Reshaping a minibinder for E2 family protein E

The starting design is a 64-residue helical minibinder that rests its second and third helices against loops of the target, E2 family protein E from Burkholderiales. Every structure and every effect on binding described here is predicted by computer, not measured.

Target sequence: MGPTDLHVERLREREPDLRLQFLPDGSQLISIPNVALPVGWNKPATEVHLVVPLGYPFAQPDCFWADTDLRLSSGALPQNAALSTPIPHMPSQAALWFSWHLQAWNAARDDLLTWLTVIRQRLGQPV

Starting binder: NNEEYEKELERLKRLLKLFIERGASSKIIKGLEAVIKYFEKSGDYELLEEYVEMYERVFEKMQQ

Modelled complex:
């Protein structure tokens, strides 16, 4: 079992409803339903999509996607987000892209739970 | 052994050059650069061989 399979199974233990699909380039798309949102967003939860890149964990995951209708409670788009960047290889699936990065990825220590924690920290700030 | 490890590592570096020549996406190229950087230090032959085989399959598919 390679590192990717191990890390996906660790994530599934914490997120048992995740869906996994292979993308045409051999990377993997993970979709996690009902990720909770704090007050300040227009809805109480969103689905979250993240990509496990080819070469993981030495290549780090980067950016993520949420429901296409996710907005601040004011109706504005959140910071560092766009509607014009689809999920890779999924051009017909509408999604809200977030430009978000972990600056200090450590391939020997970090995993998909690390990345999900960073995603949750971003979504915990409705800006 | 070190000789087999170095041969597999050189094979992975050659794959990087081939991906660049064929215009692979920046995501594939940057990911493979990160993989090579890790394996230049690690010495884990079995894992290195797994990644070489994976990238070879991706490259072969790309040429279709």
């Amino acid at each position: 079992m390679g590192p990717t399979d191990l890390h996906v199974e660790r994530l599934r233990e914490r997120e048992p409803d995740l869906r996994l699909q292979f993308l045409p380039d051999g990377s993997q798309l993970i979709s996690i339903p009902n990720v909770a949102l704090p007050v300040g967003w227009n809805k109480p939860a969103t689905e979250v999509h993240l990509v496990v890149p080819l070469g993981y964990p030495f290549a780090q995951p980067d950016c993520f996607w949420a429901d296409t209708d996710l907005r601040l409670s004011s109706g504005a788009l959140p910071q560092n987000a766009a509607l014009s960047t689809p999920i890779p290889h999924m051009p017909s699936q509408a999604a809200l892209w977030f430009s978000w990065h972990l600056q200090a990825w450590n391939a020997a220590r970090d995993d998909l739970l690390t990345w999900l924690t960073v995603i949750r920290q971003r979504l915990g700030q409705p800006v | 052994n070190n000789e087999e490890y170095e041969k597999e590592l050189e094979r992975l570096k050659r794959l990087l050059k081939l991906f660049i020549e064929r215009g692979a996406s920046s995501k594939i190229i940057k990911g493979l650069e990160a993989v090579i950087k890790y394996f230049e230090k690690s010495g884990d032959y079995e894992l290195l061989e797994e990644y070489v085989e994976m990238y070879e399959r991706v490259f072969e598919k790309m040429q279709q």

Binder residues V35, Y38, F39, L47 and Y51 gather around the ring of target F58, while binder M54, Y55 and V58 lie against target L54. Binder Y51 and Y55 also form hydrogen bonds to the target's backbone. Each candidate makes swaps in the parent sequence, meaning the best binder so far.

1. What do A34D, V35I, L47M and E50K do together? In helix 2, A34 grazes target F58 and A59, and V35 meets target G55 and F58. In helix 3, L47 lies against target P3 and F58, and E50 brushes target G2. Predicted binding is much weaker, and the swaps are dropped. No reliable pose emerges. A charge beside the target's nonpolar ring may be costly, but any of the swaps could be responsible.

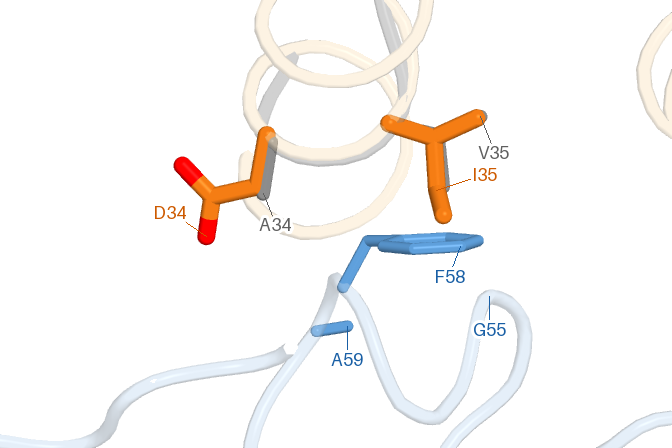
V35I and A34D on the parent's pose near target G55, F58 and A59, with old side chains gray, new ones orange and target residues blue. Dashes in these pictures mark polar contacts in a single prediction; the discussion ignores those that don't recur across predictions.

2. How does helix 2 take I28Y, A34Y, V35H and Y38M? I28 lightly touches target L54, A34 skims target F58 and A59, and V35 and Y38 both meet target F58, with V35 also on G55. The candidate ranks far lower, so the parent stays. It cannot be placed confidently, perhaps because three larger side chains crowd the face that approaches the target's loop.

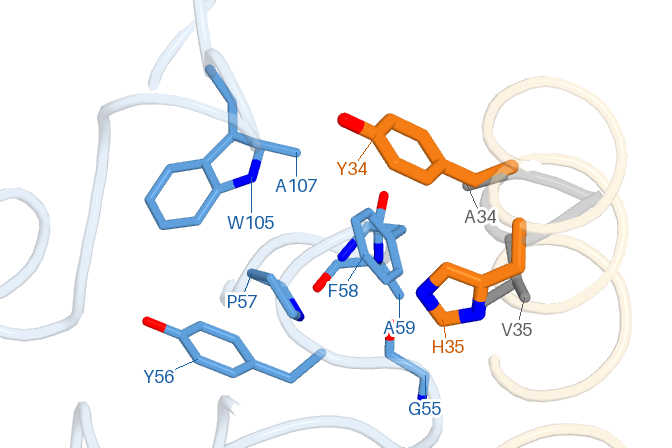
V35H and A34Y on the parent's pose, near target G55, F58 and A59.

3. What follows from K27W, Y38L and Y51W? K27 has no lasting target contact, and Y38 leans on target F58. Y51 lies against target G55 and F58 and hydrogen-bonds to the backbone of Y56. Predicted affinity is far lower, and the parent is kept. The complex has no dependable arrangement. Tryptophan is bulkier than tyrosine and holds its hydrogen-bond donor elsewhere, which may suit this loop poorly.

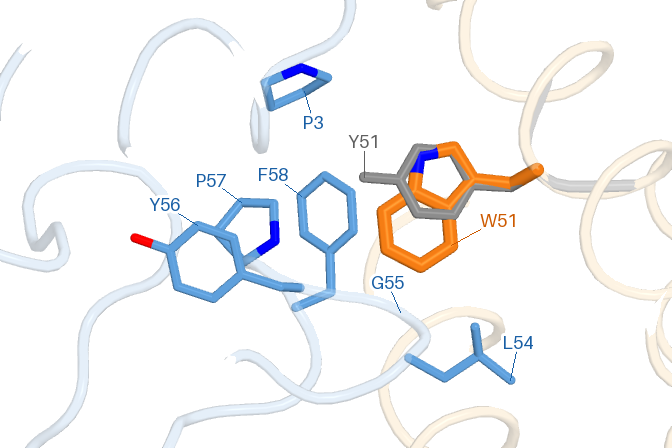
Y51W on the parent's pose, beside target G55, Y56 and F58.

4. What happens when two tyrosines are replaced through Y38H and Y55F? Y38 contacts target F58, while Y55 rests on target L54 and G55 and hydrogen-bonds to their backbone. Predicted binding is improved, and this becomes the parent sequence. H38 still meets target F58, and F55 keeps the packing without the hydrogen bonds. The ring at binder position 55 seems to matter more than its hydroxyl, although either swap could supply the gain.

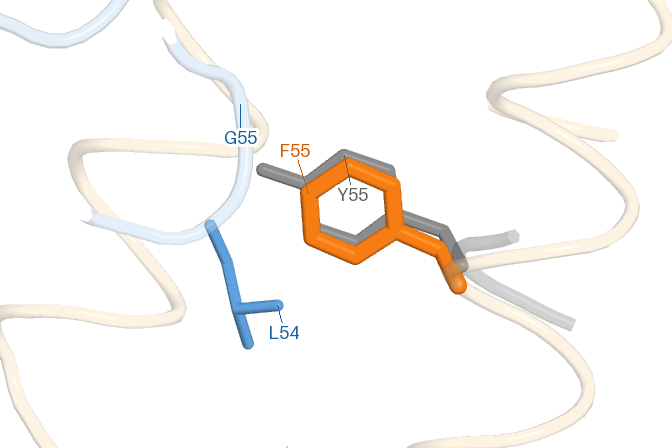
Y55F beside target L54 and G55.

5. Where do I28R, F55L and K61D lead? F55 sits against target L54 and G55, while I28 only grazes target L54 and K61 target P24. The set is predicted to weaken binding greatly and is discarded. With no trustworthy pose, the cause is uncertain: leucine may cover the loop less well than a flat ring, or the altered charges may interfere.

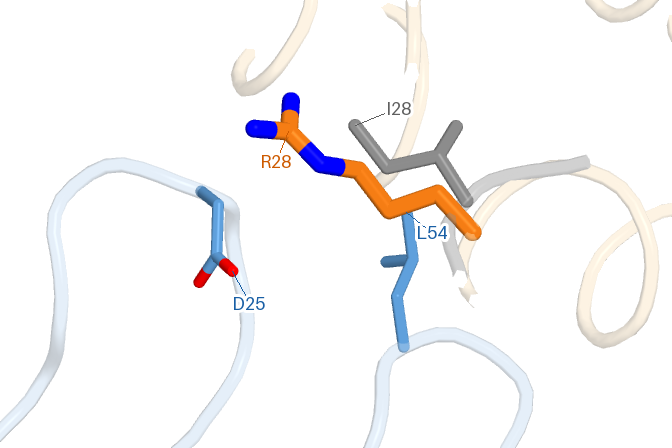
I28R near target D25 and L54.

6. How do E8A, E50Q and M54Q compare with the parent? E8, in helix 1, makes no steady target contact. E50 brushes target M1 and G2, and M54 rests on target L54. This candidate ranks higher, and all three swaps carry forward. Q50 lightly touches target M1, G2 and P3, Q54 skims target L54 and G55, and binder V35 leaves target F58. These contacts do not explain the gain, though shedding negative charge might contribute.

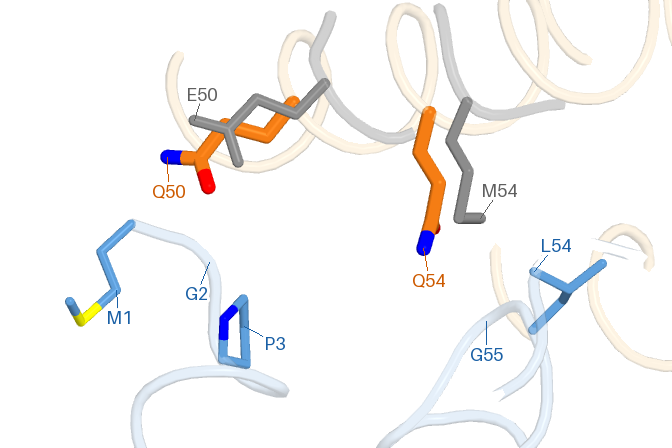
E50Q and M54Q with target M1, G2, P3, L54 and G55.

7. What comes of pairing Y51W with F55S? Y51 meets target G55 and F58 and bonds to the backbone of Y56, while F55 covers target L54 and G55. Predicted binding is sharply reduced, leaving the parent in place. No convincing pose is found. Serine offers little nonpolar surface to the target's leucine, and tryptophan may again be too large.

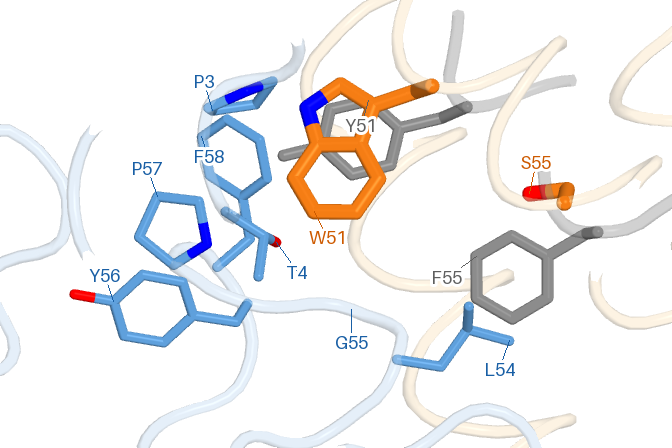
Y51W and F55S near target L54, G55, Y56 and F58.

8. What does Y51H do alone? The tyrosine lies across target G55 and F58, hydrogen-bonded to the backbone of Y56. Predicted affinity is much lower, so the swap is not kept. H51 retains the packing but loses the bond, while binder L47 gains contact with target F58 and binder Q54 with target L54. In this parent, the shorter histidine may be unable to reach the backbone.

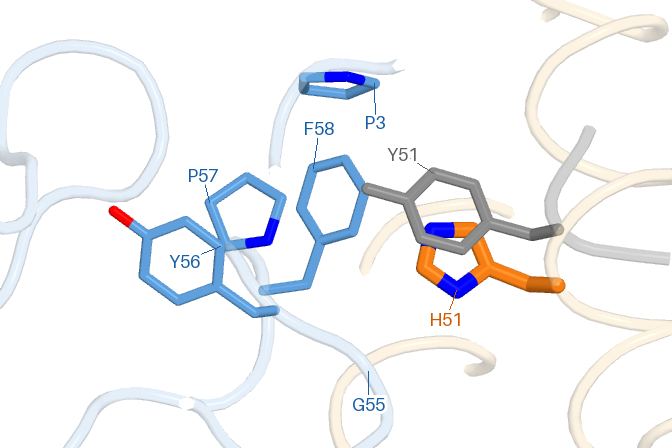
Y51H beside target P3, G55, Y56 and F58.

9. How does the binder fare with H38L and F55I? H38 touches target F58, and F55 touches target L54 and G55. It ranks far below the parent, which stands. Its position on the target is unresolved. Both swaps trade a flat ring for a branched side chain, suggesting that nonpolar character is not enough at one or both sites.

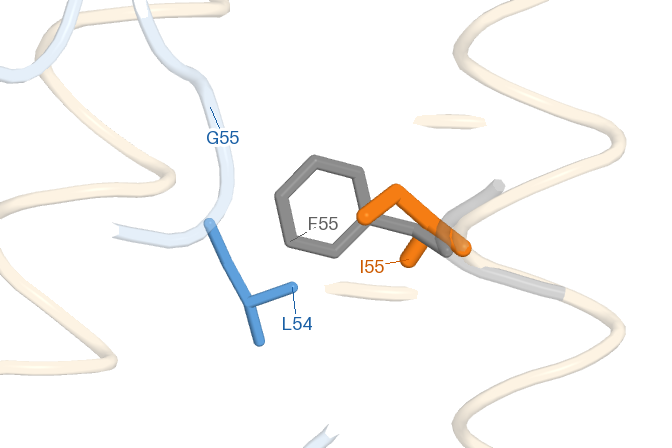
F55I on the parent's pose, next to target L54 and G55.

10. Does L32V make a difference? L32 belongs to helix 2 and has no regular contact with the target. Predicted binding is stronger, and V32 joins the parent sequence. The valine also stays off the target, but binder I28 and V58 now rest on target D25, and binder Q54 on target L54. A smaller side chain may let the helices settle differently and bring these residues closer.

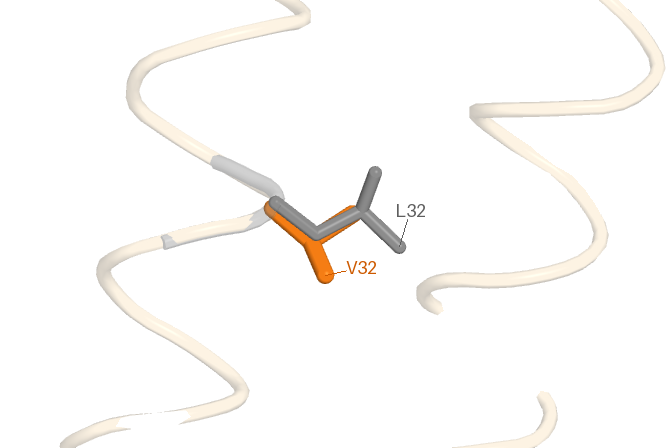
L32V, with no target residue near enough to draw.

11. What is the effect of L12A, Y51H, K61I and M62V? Only Y51 has steady target contacts, against G55 and F58 and through its bond to the Y56 backbone. Together the swaps are predicted to strengthen binding, and all are kept. H51 makes that bond here and lies against target P3 and G55, while I61 grazes target P24. Binder Q50 settles on target M1 and P3, and binder L47 on target F58, though binder F55 leaves target G55. Since Y51H alone ranks far lower in candidate 8, the accompanying swaps or the inherited V32 probably help histidine fit.

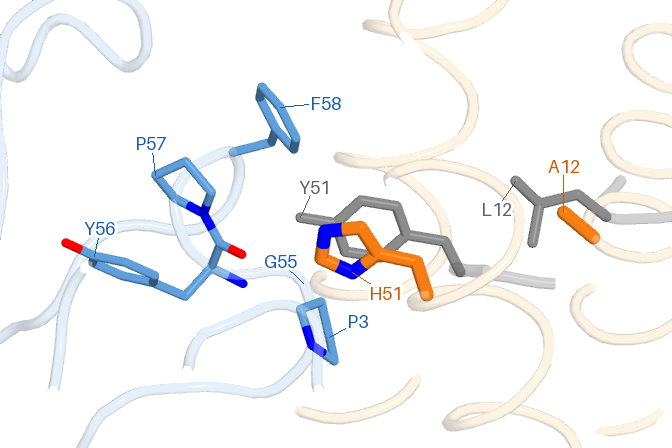
Y51H and L12A, with target P3, G55, Y56 and F58.

12. How does helix 3 respond to L47M, F55Y and V58F? L47 contacts target P3 and F58, F55 target L54, and V58 target D25. Predicted binding is far weaker, and none is retained. No pose is reliable enough to inspect. The starting design accommodates Y55, so the bulk of the new phenylalanine or the flexibility of methionine may be at fault, though the setting around Y55 has also changed.

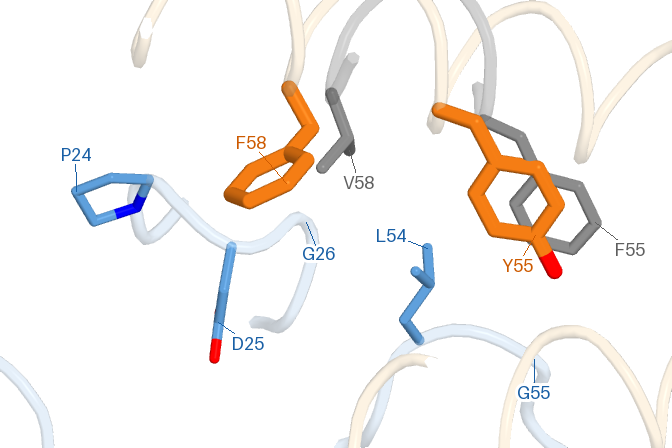
V58F and F55Y on the parent's pose, near target D25, L54 and G55.

13. What about Q50E, H51Y and I61R? Q50 rests on target M1 and P3, H51 meets target P3 and G55 and bonds to the Y56 backbone, and I61 brushes target P24. Predicted binding is essentially unchanged, so the parent remains. R61 lies against target P24 and bonds to its backbone. Y51 keeps the bond to target Y56 and touches G55 and F58. However, E50 only skims target M1 and G2, and binder L47 loses target F58. Gains and losses may cancel.

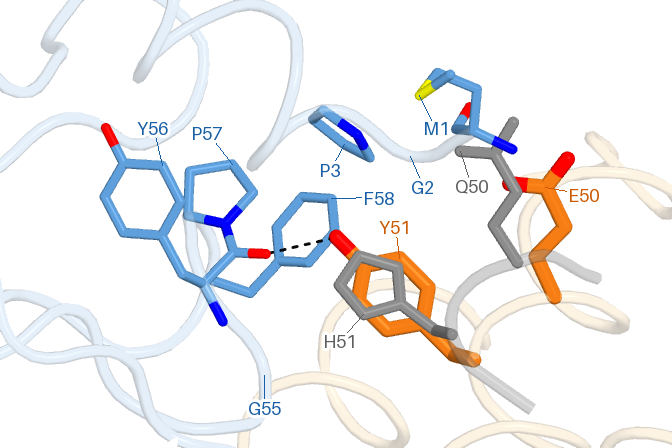
H51Y and Q50E with target M1, P3, G55, Y56 and F58.

14. Does N2I alter the ranking? N2 lies at the start of helix 1, without a steady target contact. The candidate ranks about level with the parent and is not adopted. Isoleucine makes no lasting contact either, which likely accounts for the result.

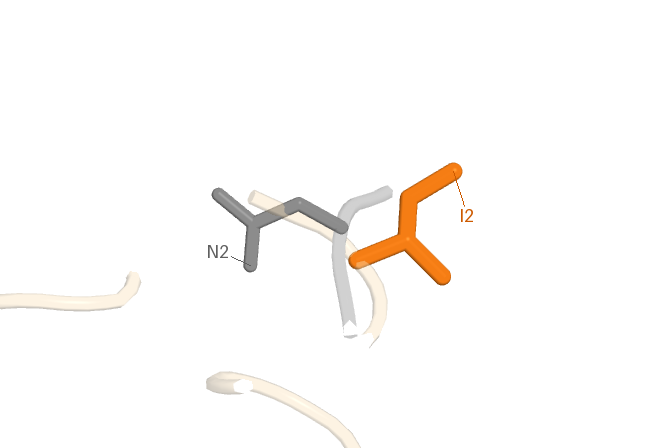
N2I, with no target residue within drawing range.

15. What do K27R, Q50E and F55M bring? K27 has no stable partner on the target, Q50 meets target M1 and P3, and F55 meets target L54. Predicted affinity is far lower, and the swaps are set aside. R27 forms a salt bridge with target D25 and touches P88, and M55 still reaches target L54. E50 merely grazes target G2, however, and binder H51 shifts from target P3 to F58. The salt bridge apparently cannot offset losing the ring and these contacts near the target's N-terminus.

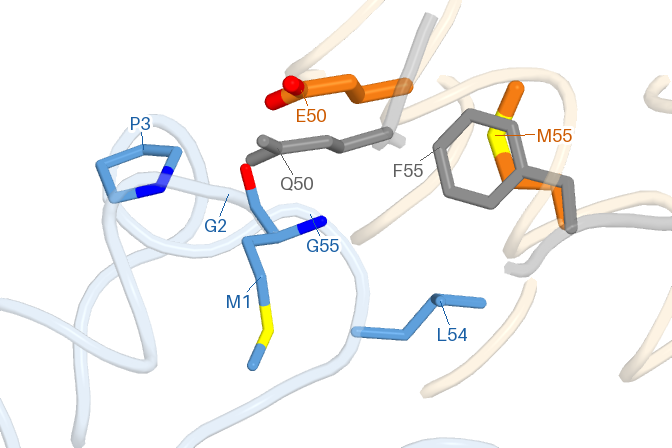
Q50E and F55M with target M1, G2, P3, L54 and G55.

16. How do E6M and S42G play out? E6 is in helix 1 and S42 in a loop, and neither steadily touches the target. Predicted binding is improved, making this the parent sequence. The new residues add no steady contacts, so the interface offers no explanation. Glycine might ease the turn between helices, or removing a negative charge might help.

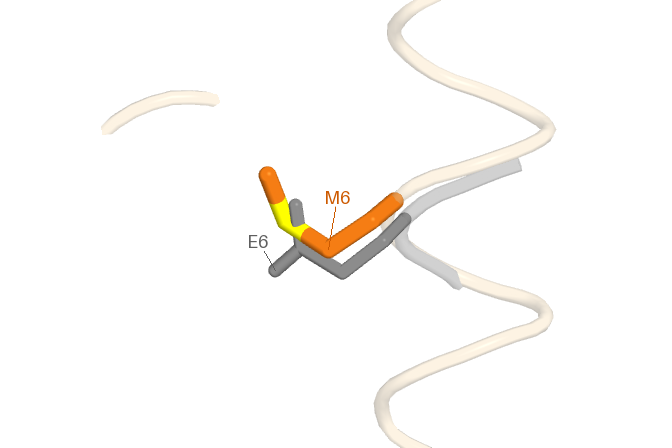
E6M, with no target residue close enough to show.

17. What results from I28W and H51F? I28 lies against target D25 and L54. H51 touches target P3 and G55, with no backbone bond in this parent. The candidate ranks much lower and is dropped. W28 touches and hydrogen-bonds to target D25 but leaves target L54. F51 meets target G55, Y56 and F58, and both it and binder Q50 lose target P3. Those lost contacts may outweigh the new ones.

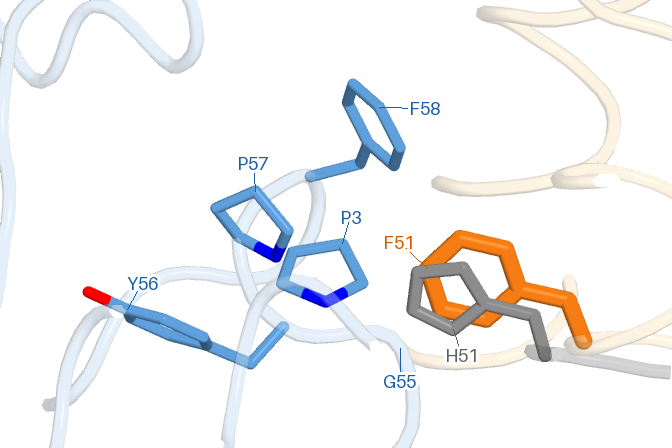
H51F beside target P3, G55, Y56 and F58.

The best design overall is candidate 16, with predicted binding far stronger than that of the start. It carries E6M, E8A, L12A, L32V, Y38H, S42G, E50Q, Y51H, M54Q, Y55F, K61I and M62V, and its interface is modelled with confidence.

Final binder: NNEEYMKALERAKRLLKLFIERGASSKIIKGVEAVIKHFEKGGDYELLEQHVEQFERVFEIVQQ

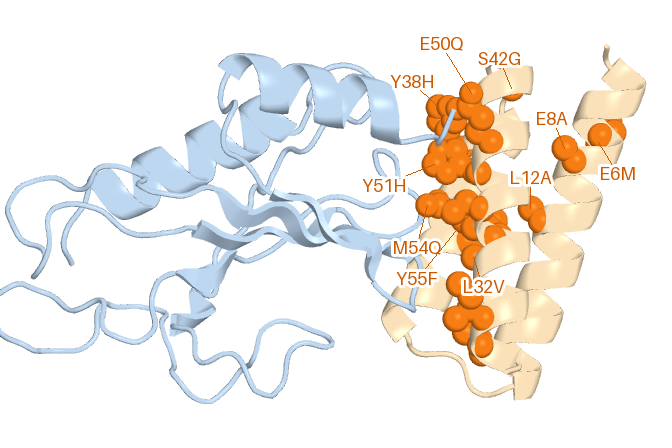
The final complex, with the target pale blue, the binder pale orange and side chains that differ from the start as orange spheres.

The predictions favor a binder that fits mostly uncharged side chains around target F58, L54 and P3. Binder A34, H38, F39 and L47 surround target F58 with rings and nonpolar surface, while V35 rests on target G55. Binder I28, Q54 and F55 cover target L54, and I28 and V58 lie against target D25. Binder L47, Q50, H51 and Q54 meet target P3, with Q54 also bonding to the backbone of target G26.

On the binder, the predictions favor phenylalanine at 55 and neutral glutamine at 50, although neither is tested alone. Position 51 suits a ring with a polar group, either tyrosine or, in a suitable background, histidine. Small residues off the interface also deserve attention, as V32 shows. The predictions argue against removing the ring at 38 or 55, placing tryptophan or phenylalanine at 51, and adding bulk at 28, 34, 35 or 58, though each of these cautions rests on candidates with several swaps.